Researcher: The target is a STAS domain-containing protein from Cyanobacteriota, possibly one domain of it: MTHSSFLQDELKIVEQIDGDQVILKLNGALSVTTVPYFRQAVQPFIDRKLSAIVLDFEGVTKIVSRGVGAAIDMAVQAKKQGGKLRLENVGKYGRSLYIQGVHLVAEVPELEGFEP

The starting binder is a 125-residue nanobody: QVQLQESGGGLVQPGGSLRLSCAASGFTVSDSNMSWVRQAPGEGREWVSYIWADGPFIYYADSVKGRFTIARDNVKNTLYLLMDSLKSDDTAVYYCARTEVSDDDTDVENGRLVWGQGTQVTVSS

Folding the sequences together gives this model.
Amino acid sequence: MTHSSFLQDELKIVEQIDGDQVILKLNGALSVTTVPYFRQAVQPFIDRKLSAIVLDFEGVTKIVSRGVGAAIDMAVQAKKQGGKLRLENVGKYGRSLYIQGVHLVAEVPELEGFEP
Amino acid sequence: QVQLQESGGGLVQPGGSLRLSCAASGFTVSDSNMSWVRQAPGEGREWVSYIWADGPFIYYADSVKGRFTIARDNVKNTLYLLMDSLKSDDTAVYYCARTEVSDDDTDVENGRLVWGQGTQVTVSS
């Protein structure tokens, strides 16, 4: 039997700190295998109580439901620390993010006034 | 195939209580992002509560906070909405909903809600 090395989804995150906020540029997939890395990348900025953590979705190629759940959990945690999570450049994911309630816990400027 | 069936609605006096049930088939409630939505005649849809598969967070609309409780029973694969201190403004058809995508490797790009037929809640004096 071959132990086939399936291509795992990858996520690369580029951080851009700007005063009391950070922009996390997401490149790749938010999937079951990358969600732990995503959480580990975001958590320190929540713990530092930044006023805003911006997730830039421009480079995102796939999101699964567990990825959405992770974003929601991080948004709730940021809010509890007095900050906020903001999602930018969500593009084709906007409808699904709205349907799953992301706009209720995070700022999603592209979805302001959105009607499904 | 995915199906949702709401039940437990009815006529109740103000201050009364009801428990709505949402029996699910074709998927596992505990692995899904689930919600309760209500719609009164001539009004838009209002999401009253969400429960997400990951994490402990539960959302309630301000209009129902402290009065409604969302819960799930993983053994019965059922979502509940426990409604206390009901008011006439709570009169609506109540639906449970979930996204159509799985949480394995399915991209959520074209996420759609799946709903049941709804159950009528009427609060009248």

How does it sit?

Modeller: All structures and binding effects here are computed, not measured. Numbering is sequential along each chain, without an antibody scheme. The binder's CDR2 loop lies against target residues including Ile72, Val76, Gln100 and Leu104. CDR3 runs along the target's Lys62 to Ser65 and reaches Lys92, Tyr93, Ser96 and Ile99.

Researcher: In CDR2, Tyr50 hydrogen-bonds to the target's Ile99 backbone and rests against Gln100, Gly101 and Leu104. Summarise what p.Tyr50Asp does to binding.

Modeller: Greatly reduced binding is predicted. The mutant has no reliable pose, so its contacts cannot be described. A short, charged side chain probably replaces the ring poorly on this largely nonpolar patch. The starting design remains the current lead.

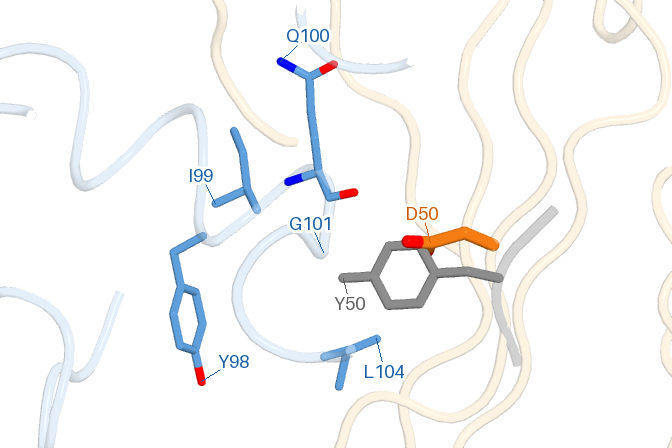
Close-up of p.Tyr50Asp, with the old side chain gray, the new one orange, and target Tyr98, Ile99, Gln100, Gly101 and Leu104 blue. Each close-up shows one of several predicted models, with close polar atoms joined by dashes; some don't hold up in repeat predictions, and the text doesn't count them.

Researcher: Asp103 in CDR3 grazes target Val32, Ser65 and Arg66. Tell me whether p.Asp103Trp affects binding.

Modeller: It doesn't appear to in the predictions. The pose shifts and the tryptophan meets target Lys62. Binder Asp31 gains a salt bridge to target Arg66 while binder Asp105 loses one to Lys62, so gains and losses may cancel. The edit is not kept.

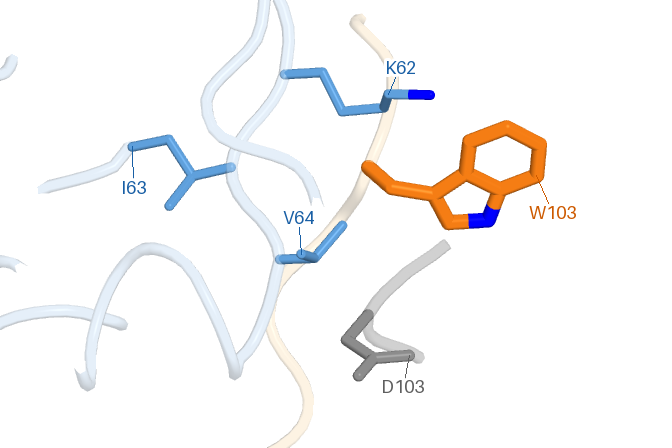
The p.Asp103Trp edit near target Lys62, Ile63 and Val64, with the old binder laid onto the new pose.

Researcher: Glu109 in CDR3 lies against target Lys92 and Tyr93, forming a salt bridge with the lysine. Is binding preserved, improved or reduced following p.Glu109Leu?

Modeller: Improved, as modelled. Leucine gives up the salt bridge but touches both residues, and its backbone hydrogen-bonds to target Ser96. Framework Trp47 gains contacts with target Tyr98, His103 and Leu104, though binder Asn33 loses its bond to Gln100. The tyrosine ring and lysine's hydrocarbon stem may prefer a nonpolar neighbour. This mutant becomes the current lead.

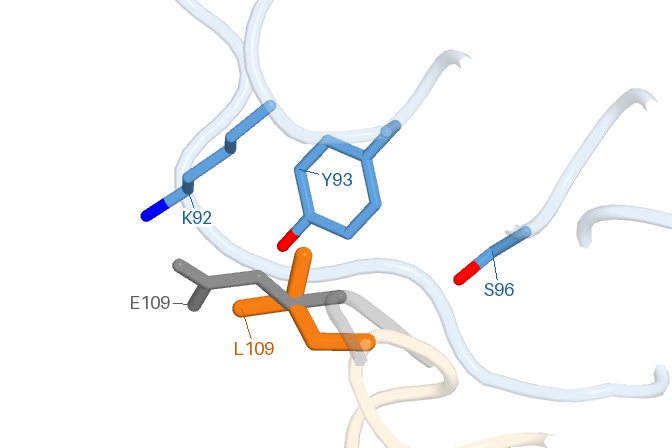
The p.Glu109Leu edit beside target Lys92, Tyr93 and Ser96.

Researcher: Asp107 in CDR3 contacts target Lys62 and Tyr93, hydrogen-bonding to Tyr93 and the Ile63 backbone. I need a binder at least as good as the current lead. Does p.Asp107Arg clear that bar?

Modeller: No, it is predicted to fall short. Arginine finds no lasting contact, the pose moves, and binder Asp104 loses its salt bridge to target Arg66. A long, positive side chain probably cannot replace a compact hydrogen-bond acceptor beside a lysine. Asp107 stays.

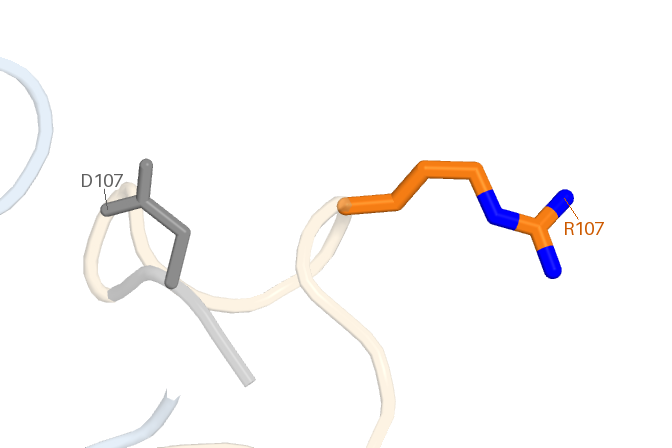
The p.Asp107Arg edit, with the old binder laid onto the new pose and no target residue close enough to draw.

Researcher: Leu113 in CDR3 leans on target Ile99. So if I introduce p.Leu113Asp, does binding go down?

Modeller: Yes, predicted binding drops. Aspartate forms a salt bridge with target Arg95, but the Ile99 contact goes, as do CDR3 backbone bonds to target Arg95 and Ser96. The charge pair apparently cannot repay those losses, so Leu113 stays.

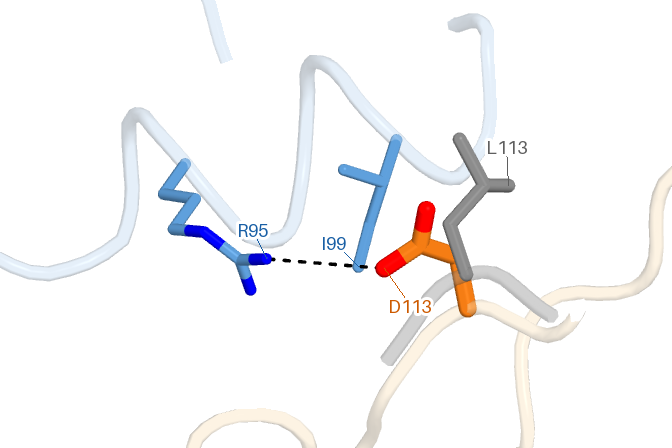
The p.Leu113Asp edit with target Arg95 and Ile99.

Researcher: Ser102 in CDR3 only brushes target Ser65. Summarise the consequence of p.Ser102Pro.

Modeller: Enhanced binding is predicted. The proline's backbone hydrogen-bonds to Ser65, and framework Arg45 gains a bond to the target's Pro116 backbone. The loop may settle more favourably, though these contacts do not establish why. The edit joins the current lead.

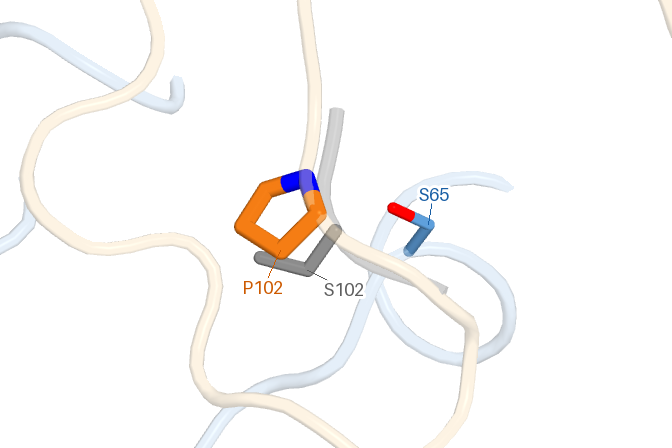
The p.Ser102Pro edit beside target Ser65.

Researcher: Binder Tyr50 now bonds to the backbones of target Ile99 and Gln100, and still touches Gly101 and Leu104. Tell me whether p.Tyr50Asn affects binding.

Modeller: It seems to: modelled binding weakens. Asparagine keeps only the Leu104 contact. Like aspartate, it is probably too short to cover the patch and reach the backbone as tyrosine does. Tyr50 stays.

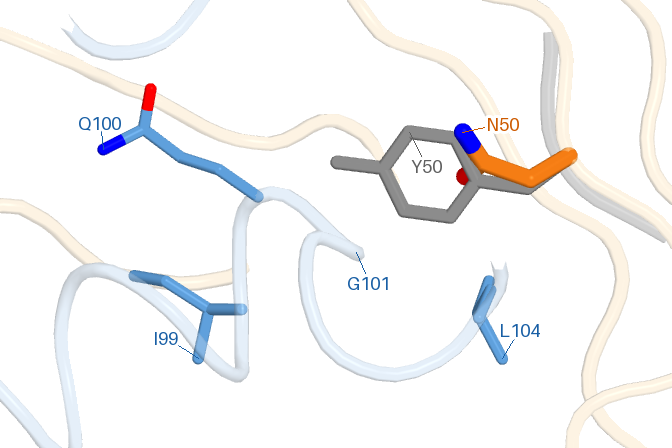
The p.Tyr50Asn edit with target Ile99, Gln100, Gly101 and Leu104.

Researcher: Trp52 in CDR2 sits against target Ile72, Gly101, Leu104 and Val105 and hydrogen-bonds to the Gln100 backbone. Is binding preserved, improved or reduced following p.Trp52Ser?

Modeller: Sharply reduced, by prediction. Serine holds no steady contact with the target. The indole offers a broad nonpolar face and a hydrogen-bond donor together, which a small hydroxyl presumably cannot replace. Trp52 is retained.

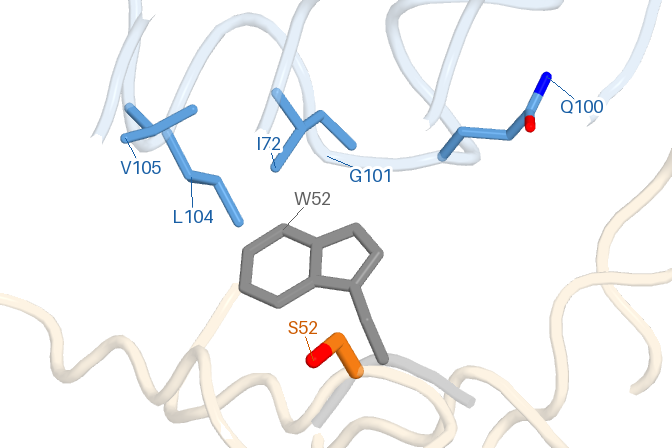
The p.Trp52Ser edit with target Ile72, Gln100, Gly101, Leu104 and Val105.

Researcher: Asp54 in CDR2 has no consistent target contact in the current lead. Is p.Asp54Asn at least as good?

Modeller: Yes, it roughly matches in computed binding. Asparagine finds no partner either, suggesting the charge matters little here. The edit is not carried forward.

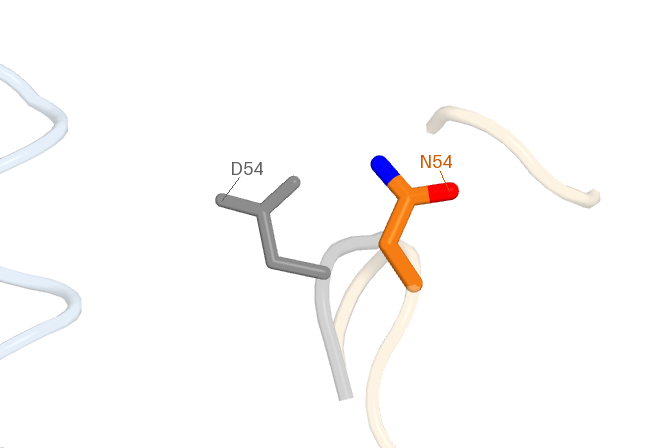
The p.Asp54Asn edit, with no target residue near enough to draw.

Researcher: Binder Pro102 has its backbone bond to target Ser65. If I introduce p.Pro102Glu, does binding go down?

Modeller: No, it is expected to hold about steady. Glutamate only skims Ser65, but binder Asp104 gains a bond to that serine, and binder Asp107 one to the target's Ile63 backbone. These may compensate, and proline's rigidity seems unnecessary. The current lead keeps Pro102.

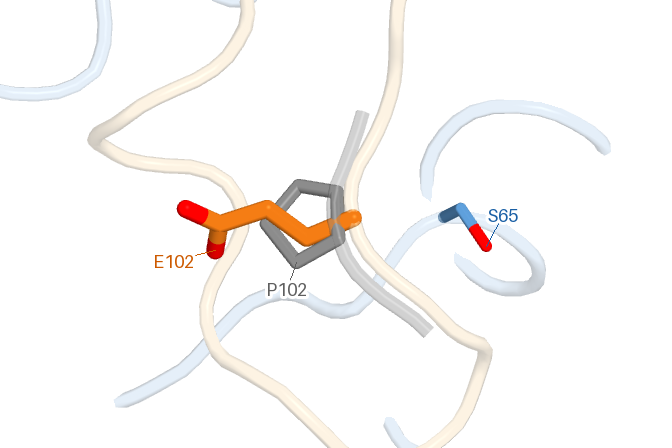
The p.Pro102Glu edit beside target Ser65.

Researcher: Asp105 in CDR3 hydrogen-bonds through its backbone to target Lys62. Summarise the consequence of p.Asp105Gln.

Modeller: Essentially unaltered binding is predicted. Glutamine lightly touches target Val32, Lys62 and Val64, and binder Pro102 loses its bond to Ser65. Neither backbone bond looks essential. The edit is set aside.

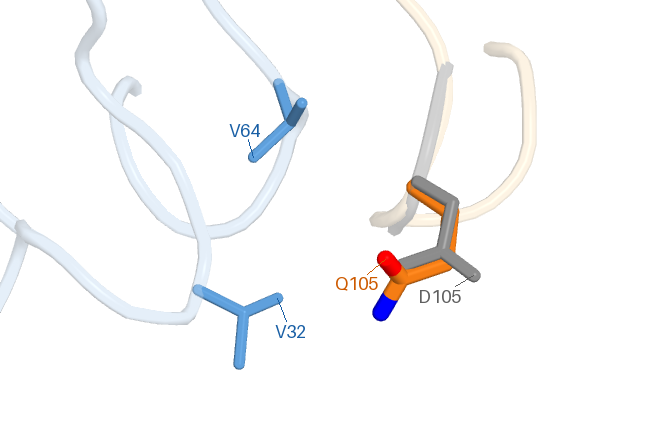
The p.Asp105Gln edit with target Val32 and Val64.

Researcher: Asp104 in CDR3 contacts target Val32 and forms a salt bridge with Arg66. Tell me whether p.Asp104Pro affects binding.

Modeller: It doesn't appear to, as modelled. Proline makes only glancing contact with target Val32, Val64, Ser65 and Arg66. The salt bridge may be worth little, as is common where water competes. Asp104 stays.

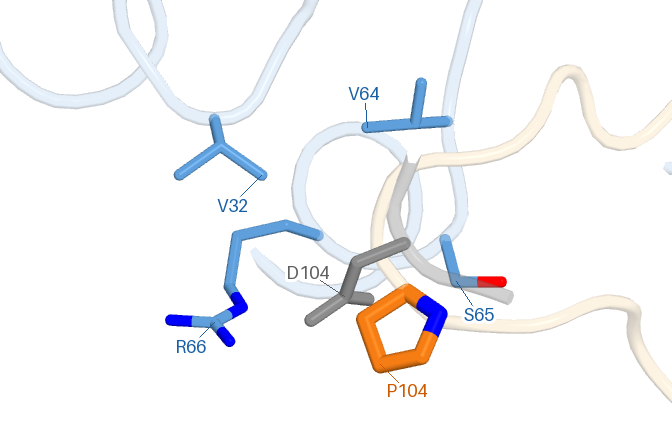
The p.Asp104Pro edit with target Val32, Val64, Ser65 and Arg66.

Researcher: Pro56 in CDR2 has no stable target contact. Is binding preserved, improved or reduced following p.Pro56Asp?

Modeller: Preserved, by prediction. Aspartate does not engage the target either, which probably explains the tolerance, although binder Phe57 loses contact with target Val105 and binder Pro102 its bond to Ser65. The current lead is unchanged.

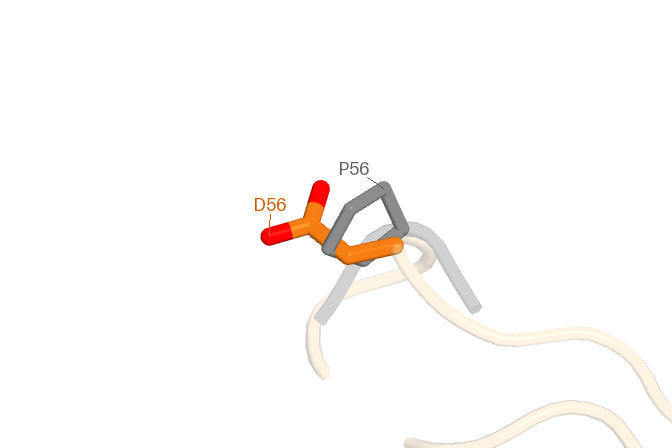
The p.Pro56Asp edit, with no target residue close enough to show.

Researcher: Thr99 in CDR3 touches target Ile99 and Gln100, hydrogen-bonding to the isoleucine's backbone. Does p.Thr99Tyr at least equal the current lead?

Modeller: No, its computed binding falls short. Tyrosine touches target Ser96, Ile99 and Gln100 but lacks the hydrogen bond, and framework Val37 and Arg45 lose hold of target Pro116. The ring may be too bulky here. Thr99 stays.

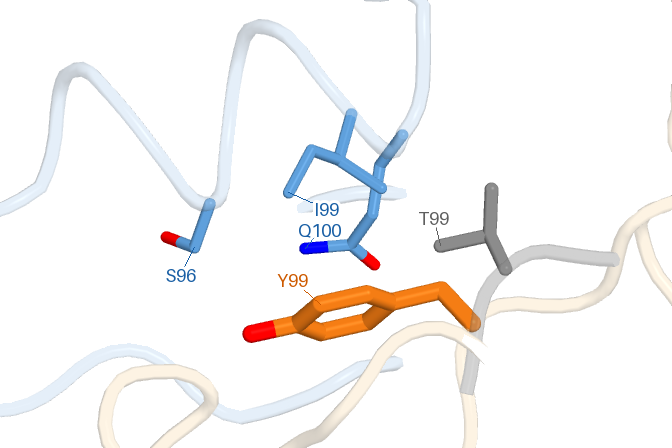
The p.Thr99Tyr edit with target Ser96, Ile99 and Gln100.

Researcher: Gly55 in CDR2 makes no sustained target contact. If I introduce p.Gly55Val, does binding go down?

Modeller: No, predicted binding goes up. Valine reaches target Ile72, probably adding nonpolar contact that glycine cannot offer. That seems to outweigh the packing lost between binder Trp52 and target Leu104, and between binder Asp104 and target Arg66. The edit joins the current lead.

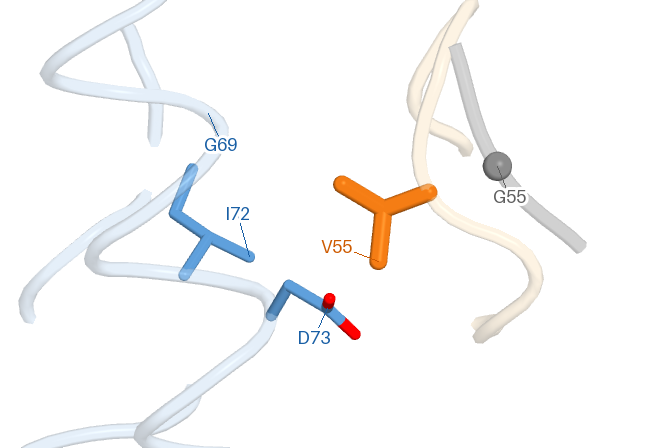
The p.Gly55Val edit with target Gly69, Ile72 and Asp73.

Researcher: Binder Trp52 now rests on target Ile72 and Gly101, still bonded to the Gln100 backbone. Summarise the consequence of p.Trp52Thr.

Modeller: Greatly reduced binding is predicted. Threonine has no lasting contact, although binder Val55 and Phe57 pick up target Asp73 and Leu104, respectively. Like serine, it probably cannot fill the indole's space. Trp52 stays.

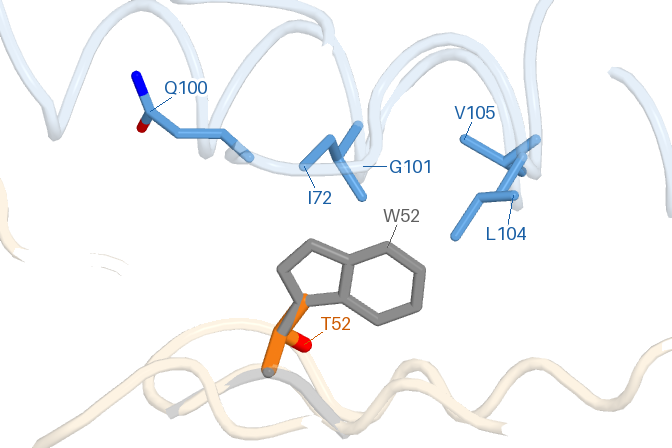
The p.Trp52Thr edit with target Ile72, Gln100, Gly101, Leu104 and Val105.

Researcher: Tyr59 in CDR2 lies against target Leu104. Tell me whether p.Tyr59Leu affects binding.

Modeller: It seems to: modelled binding weakens severely. Leucine still touches Leu104, so the contacts do not explain the loss. Tyr59 is retained.

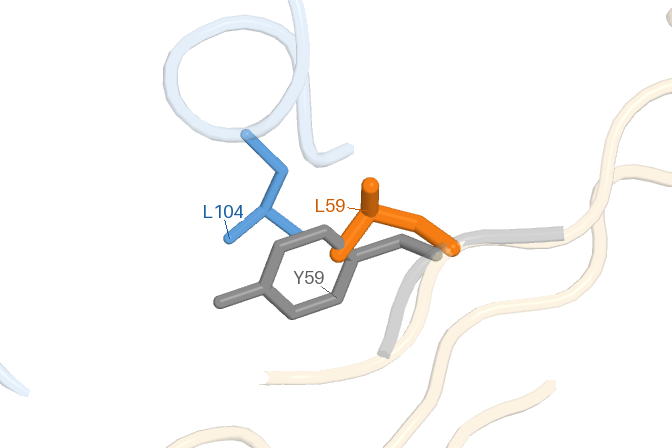
The p.Tyr59Leu edit beside target Leu104.

Researcher: Binder Asp105 now just grazes target Lys62 and Val64. Is binding preserved, improved or reduced following p.Asp105Phe?

Modeller: Preserved, as computed. Phenylalanine grazes the same pair, while binder Asp104 gains contacts with target Arg66. As with glutamine, the side chain seems too peripheral to matter. The edit is not kept.

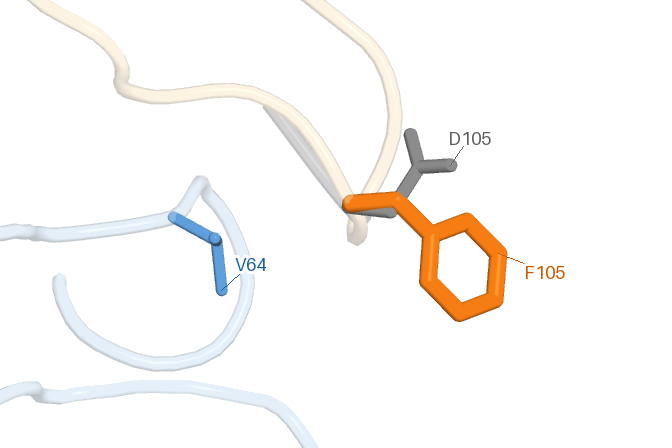
The p.Asp105Phe edit beside target Val64.

Researcher: Which design comes out best overall?

Modeller: The one carrying p.Gly55Val/p.Ser102Pro/p.Glu109Leu, predicted to bind far better than the start, with a confidently modelled interface: QVQLQESGGGLVQPGGSLRLSCAASGFTVSDSNMSWVRQAPGEGREWVSYIWADVPFIYYADSVKGRFTIARDNVKNTLYLLMDSLKSDDTAVYYCARTEVPDDDTDVLNGRLVWGQGTQVTVSS

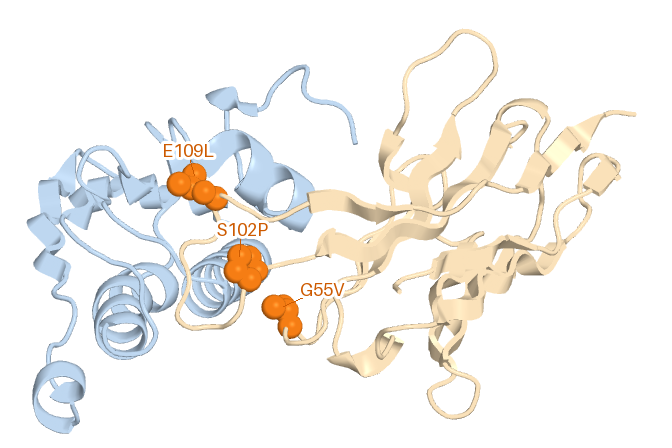
The whole final complex, with the target pale blue, the binder pale orange, and side chains that differ from the start as orange spheres.

Researcher: What does this target want from a binder?

Modeller: The predictions favour CDR2 aromatics over the target's Ile72 and Ile99 to Leu104 surface. Binder Tyr50 and Trp52 combine broad packing with hydrogen bonds to the target backbone, Tyr59 matters for unclear reasons, and Val55 adds nonpolar contact.

In CDR3, they favour a small hydrogen-bonding Thr99, a short acceptor at Asp107, leucine at 109 against target Lys92 and Tyr93, and leucine at 113 against target Ile99. At 102, proline beats serine, and glutamate does about as well as proline. Binder Phe57, Val108 and the framework around Trp47 also make contacts, but no edit tests them.

Binder positions 54, 56 and 103 to 105 tolerate the replacements tried. The predictions argue against shrinking the aromatics at 50, 52 and 59, putting a bulky ring at 99, placing a long positive side chain at 107, or trading the nonpolar contact at 113 for a salt bridge.